# Shaping a minibinder for a helical patch on an ArsR regulator

A valine near the end of the target chain offers its branched, oily side chain to the binder, on a helical surface that mixes small alanines with charged residues. The target is an ArsR family transcriptional regulator from Cryobacterium, and the sequence used here may be just one domain of it.

Target sequence: MVRLMARRSGAGIVRFLVLRGAMTIDEIATSTRASERTVRRHLEGLKDCNLVDELANSDSPDASRFVANNRIIAAAAAGHVDFVLGR

The binder is a 71-residue minibinder with three helices.

Starting sequence: MSREERESREAERTARELVRRIERAAPELGEEEVEELYDPAVIVAKALWPSASLERAEELVERFAEEVRAQ

Co-folded model of the target and the binder:
Amino acid sequence: MVRLMARRSGAGIVRFLVLRGAMTIDEIATSTRASERTVRRHLEGLKDCNLVDELANSDSPDASRFVANNRIIAAAAAGHVDFVLGR
Amino acid sequence: MSREERESREAERTARELVRRIERAAPELGEEEVEELYDPAVIVAKALWPSASLERAEELVERFAEEVRAQ
């Protein structure tokens, strides 16, 4: 259940952010082989669900970084394991 | 106690419990299903202990799996 929803919300993006740390849109687009427009659309949805935060930085005006909300992601991943095992 | 120390302890505790649950269910699952469940377990460890490398998080999960199987 959680994994399926994550796929629909850009699961690849979340996985990269947890595993590699904060990333710019360009880095995410390269890693996922998606356009920046597509990545921005997914990131908007992830921010709305509180799975990802944007780290705006005036020191790097063209390179806002996005970071996974680690505690929420950990809870979702643990819930996925429990869901599968409860069956 | 530092933030990193607290994070690593939480990651260890949480990952160990998940591994125990997975291994307890393993006889009822296929090997492929067990392997698939370790991926999110590693994600949990890495998310709770962000300063740890991915390799370190994988080693943590593997160590707990060995511990559970040895019991």

That valine is target V81. At the outset it meets binder L18 and I22 from helix 1 and L37 and P40 from helix 2, while the rest of helix 2 extends toward target V18, L19 and N70. Each variant is built on the best design so far, called the current lead. All structures and effects on binding described here are computed, not measured.

## Helix 1 and the face of helix 2

The first variant, T14K in helix 1, scores above the starting design and becomes the current lead. Neither threonine nor lysine makes a lasting contact with the target. Binder P40 picks up a contact with target H80, but the contacts offer no clear reason for the gain.

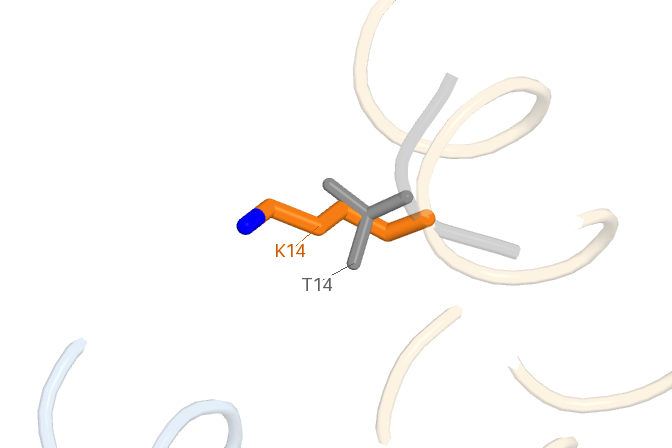
T14K, with the old side chain in gray and the new one in orange; target residues, blue in close-ups, are too far away to appear here. In every panel, a dashed line is a polar contact in that particular model; some don't hold up in repeat predictions, and the text doesn't count them.

L29F/A47F is far less likely to bind, by the model, and is dropped. In the lead, loop residue L29 grazes target L85, and A47 of helix 2 rests against target N70. With both phenylalanines present, the binder cannot be placed reliably. A bulky ring may not fit, though this pair cannot show which position is responsible.

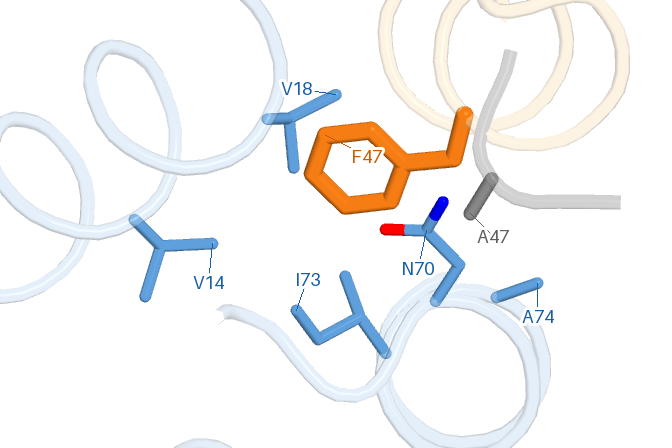
A47F, shown with target V14, V18, N70, I73 and A74.

With P40T/L54E, predicted affinity is much higher, and both mutations are carried forward. In helix 2, T40 keeps the proline's contacts with target A77 and V81 but loses H80. In helix 3, E54 lies against target L19, as the leucine did. Elsewhere, binder L18 parts from target A78, binder I22 parts from V81, and binder D39 loses a salt bridge to target R15.

These losses do not explain an improvement. Threonine restores a backbone NH to the helix, and glutamate may suit a partly exposed position, but this variant cannot separate their effects.

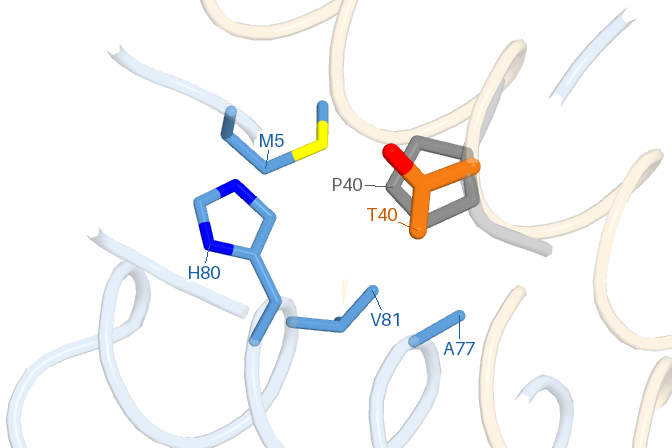
P40T beside target M5, A77, H80 and V81.

I43L scores about level with the current lead, so isoleucine stays. Either side chain reaches from helix 2 to target R15 and V18, which suggests that this spot tolerates a change in branching when size and hydrophobicity are preserved.

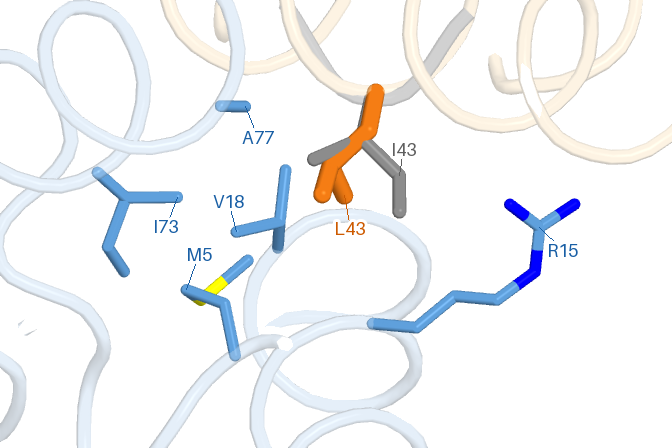
I43L among target M5, R15, V18, I73 and A77.

A47L is expected to reduce affinity sharply and is discarded. The alanine's methyl group tucks against target N70 and A74, whereas leucine leaves no trustworthy model of the complex. The helices probably approach too closely for a large side chain, which would also fit the result for L29F/A47F.

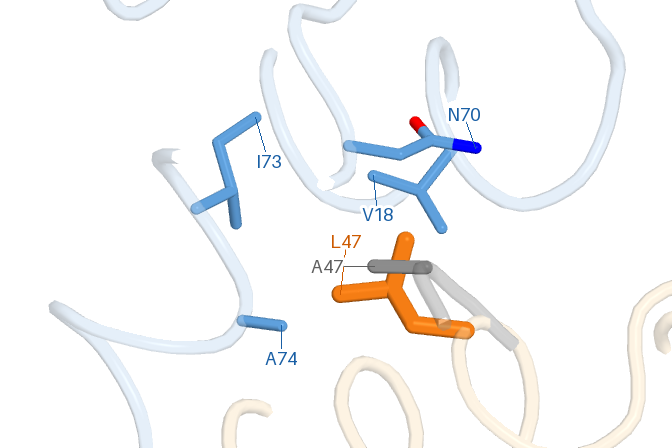
A47L facing target V18, N70, I73 and A74.

## Around the target's C-terminus

R21N, in helix 1, makes the design more likely to bind, by the model, and joins the lead. The arginine formed a salt bridge with target D82. Asparagine instead hydrogen-bonds to target R87, the last residue of the chain, and nestles against it. A short, neutral amide plausibly accommodates R87 better than another arginine does, even though binder R24 now has that positive charge close to its own.

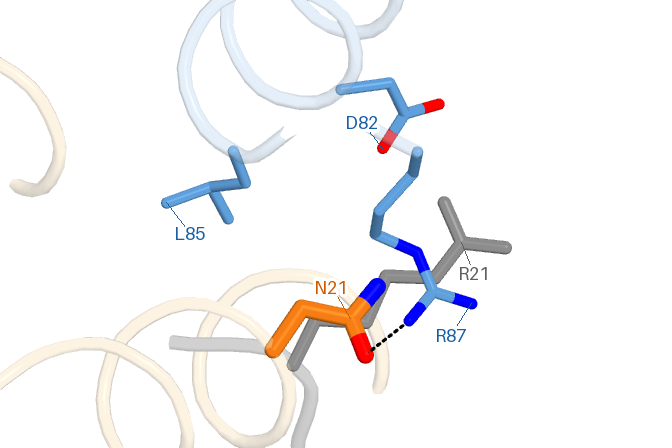
R21N with target D82, L85 and R87.

Lengthening that side chain with N21Q lowers predicted affinity, so N21 remains. Glutamine hydrogen-bonds to target D82 and gives up the contacts with R87. The amide is the same, so the extra methylene seems to steer it toward a less useful partner.

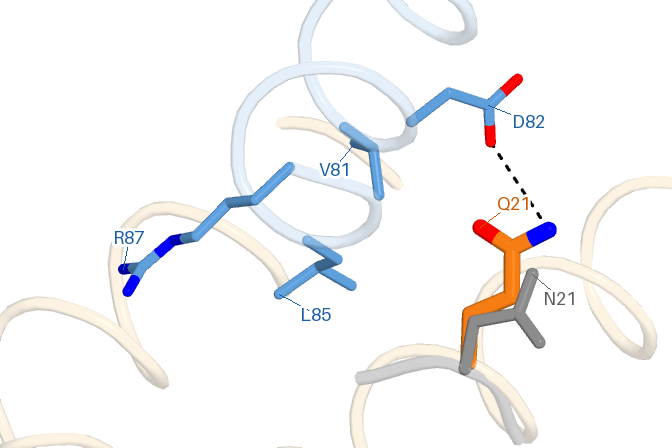
N21Q near target V81, D82, L85 and R87.

L29A scores below the current lead and is not kept. The leucine, in the loop after helix 1, only brushes target L85, and alanine has no persistent contact at all. That light touch may matter, or leucine may help support the binder's own fold.

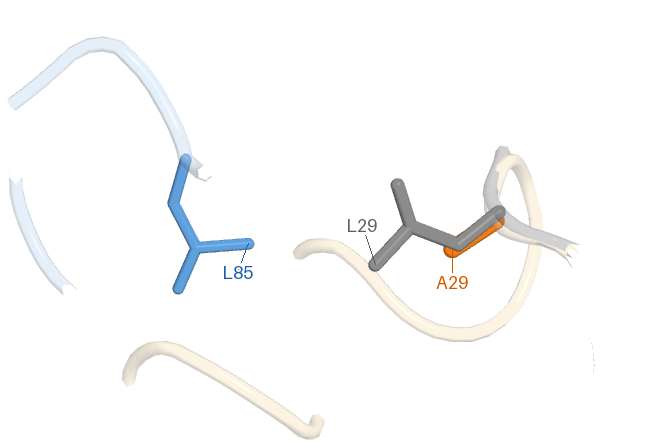
L29A and target L85.

## The flanks at target R71 and L19

E10A leaves predicted affinity essentially unchanged, and the lead keeps its glutamate. Alanine removes the salt bridge between helix 1 and target R71 and puts nothing in its place. Exposed ion pairs often contribute little because water competes for both charges, and that may be the case here.

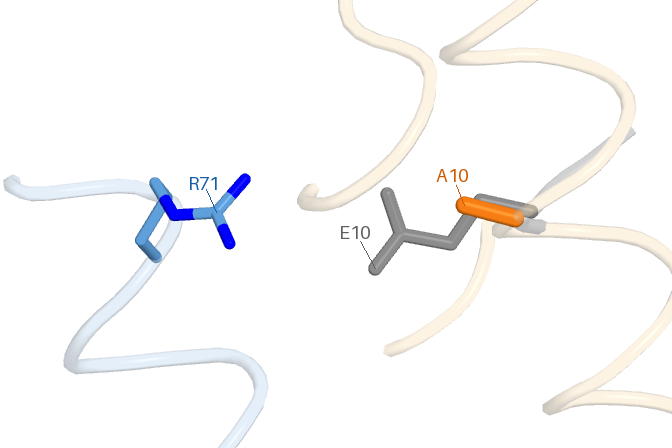
E10A opposite target R71.

E54L, which restores the original helix 3 residue, scores below the current lead and is set aside. Both side chains lean on target L19, but with leucine, binder I43 loses touch with target V18. This reversal suggests that L54E contributed to the earlier gain from P40T/L54E. A hydrophobic neighbor does not always call for a hydrophobic partner.

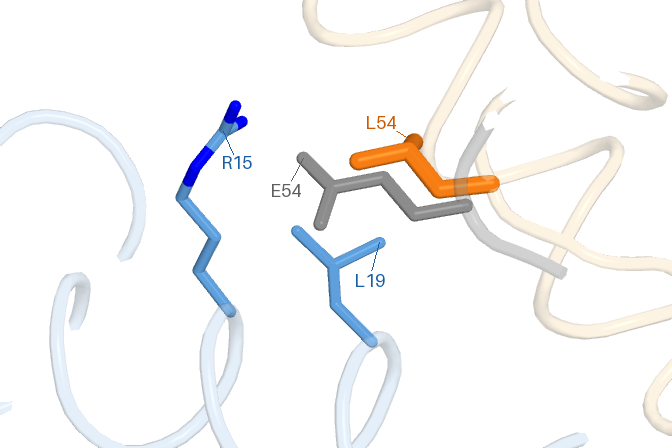
E54L next to target R15 and L19.

At the same position, E54N is expected to enhance affinity, and it becomes the current lead. Asparagine retains the contact with target L19 and adds a hydrogen bond to its backbone. The short amide appears well placed to reach a polar group that neither glutamate nor leucine engages.

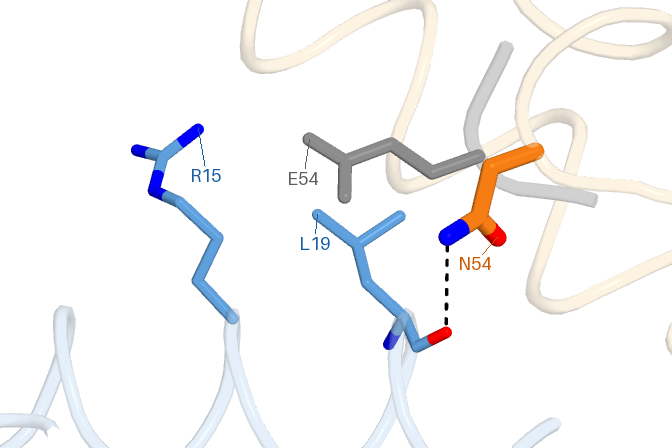
E54N alongside target R15 and L19.

Back in helix 1, E10D is about as likely to bind as the lead, by the model, and is not adopted. The shorter aspartate still forms the salt bridge with target R71. Together with E10A, this suggests that little depends on the reach or even the presence of that charge.

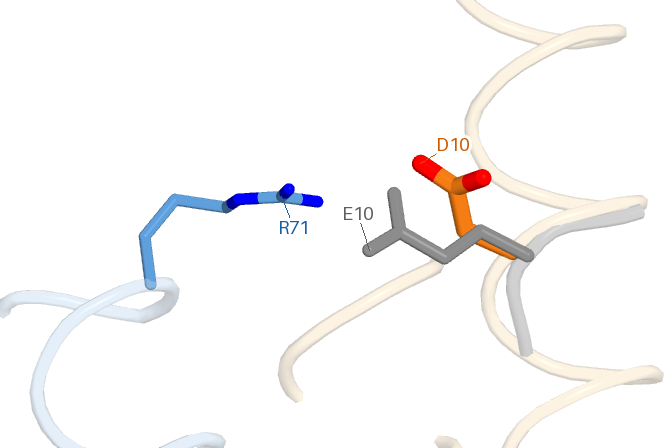
E10D with target R71.

Predicted affinity is lower for N21E/N54R, so both asparagines stay. Binder E21 loses the contacts with target R87 and puts a negative charge near target D82, while binder R24 is no longer close to R87. Binder R54 still touches target L19 but lacks the backbone hydrogen bond. Either mutation, or both, could account for the drop.

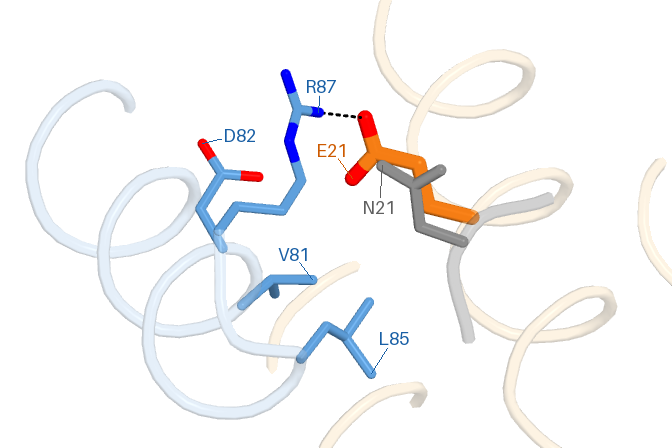
N21E amid target V81, D82, L85 and R87.

K46I, in helix 2, scores far below the current lead and is rejected. Lysine lies across target V18 and L19, while isoleucine reaches only V18, and binder N54 also loses its packing against L19. Binder V44 gains a contact with target A74, and binder A47 a backbone hydrogen bond to target N70, but these evidently do not compensate. Lysine's long, flexible chain seems to cover this patch in a way that a short, branched one cannot.

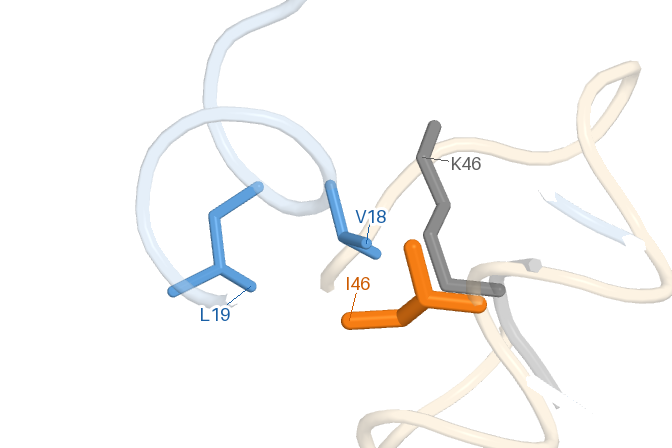
K46I against target V18 and L19.

N54M is expected to reduce affinity greatly, and the lead is unchanged. Methionine still meets target L19, but the backbone hydrogen bond disappears, and binder I43 loses target V18, just as it does with leucine at position 54. Both results point to a preference for a suitably placed polar group over added hydrophobic surface.

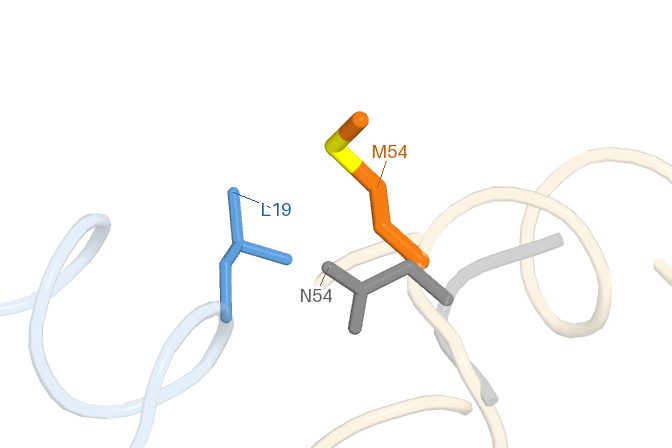
N54M beside target L19.

## The loop beside target N70

P50K, in the loop between helices 2 and 3, is far less likely to bind, by the model, and is dropped. Proline and lysine both merely skim target N70, so the contacts do not explain the loss. Proline's rigid ring may hold the turn that positions the neighboring helices.

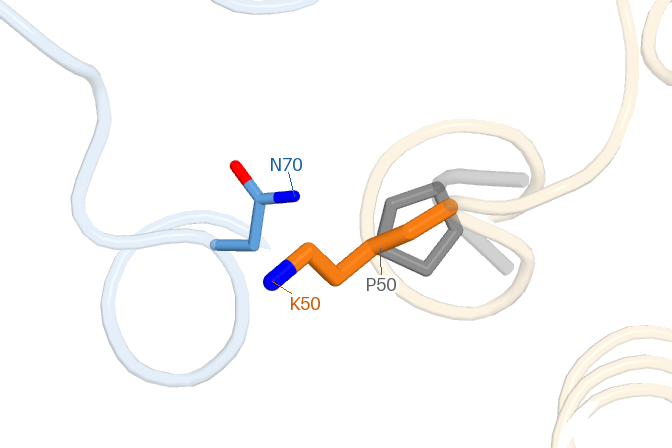
P50K near target N70.

With P50D, predicted affinity is also much lower, and proline stays. Where the lead makes glancing contact with target N70, this variant has no dependable bound arrangement. Since opposite charges both fare badly, the loss of proline is a likelier cause than the sign of the charge.

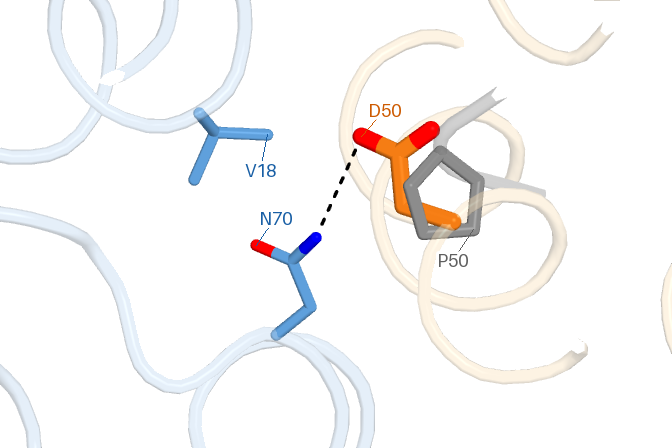
P50D with target V18 and N70.

## What this target wants

The best design overall is the lead established by E54N. Relative to the start it carries T14K/R21N/P40T/L54N. It scores far above the starting design, and its interface is predicted with confidence.

Final sequence: MSREERESREAERKARELVRNIERAAPELGEEEVEELYDTAVIVAKALWPSASNERAEELVERFAEEVRAQ

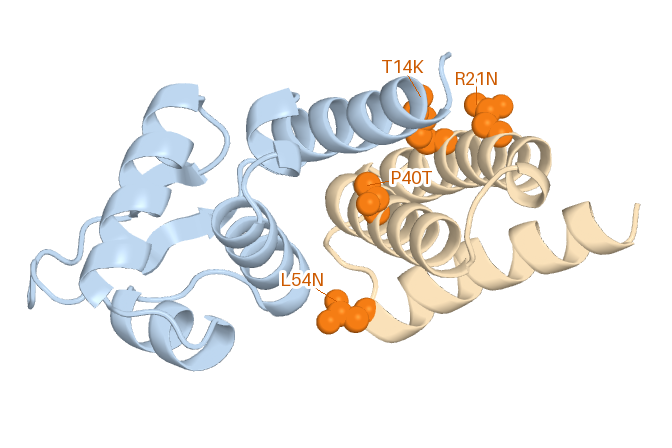
The whole final complex, with the target in pale blue, the binder in pale orange and the side chains that differ from the start as orange spheres.

The predictions favor a largely hydrophobic face built around binder helix 2. Binder L37, T40, V44 and L48, joined by L18 from helix 1, cover the target helix from A74 to L85, although their individual contributions are untested. Position 43 accepts isoleucine or leucine against target R15 and V18. Position 46 does better with a long lysine across target V18 and L19, and position 47 with a small alanine against target N70 and A74.

At the edges, the predictions favor short amides: binder N21 for target R87, and binder N54 for the backbone of target L19. They also favor binder K14, L29 and P50, which have little or no contact with the target and may act through the binder's own structure. The salt bridge from position 10 to target R71 appears optional.

By the same predictions, the changes to avoid in the binder are bulk at position 47, isoleucine at 46, a longer side chain at 21, leucine or methionine at 54, trimming L29 to alanine, and replacing P50 with a charged residue.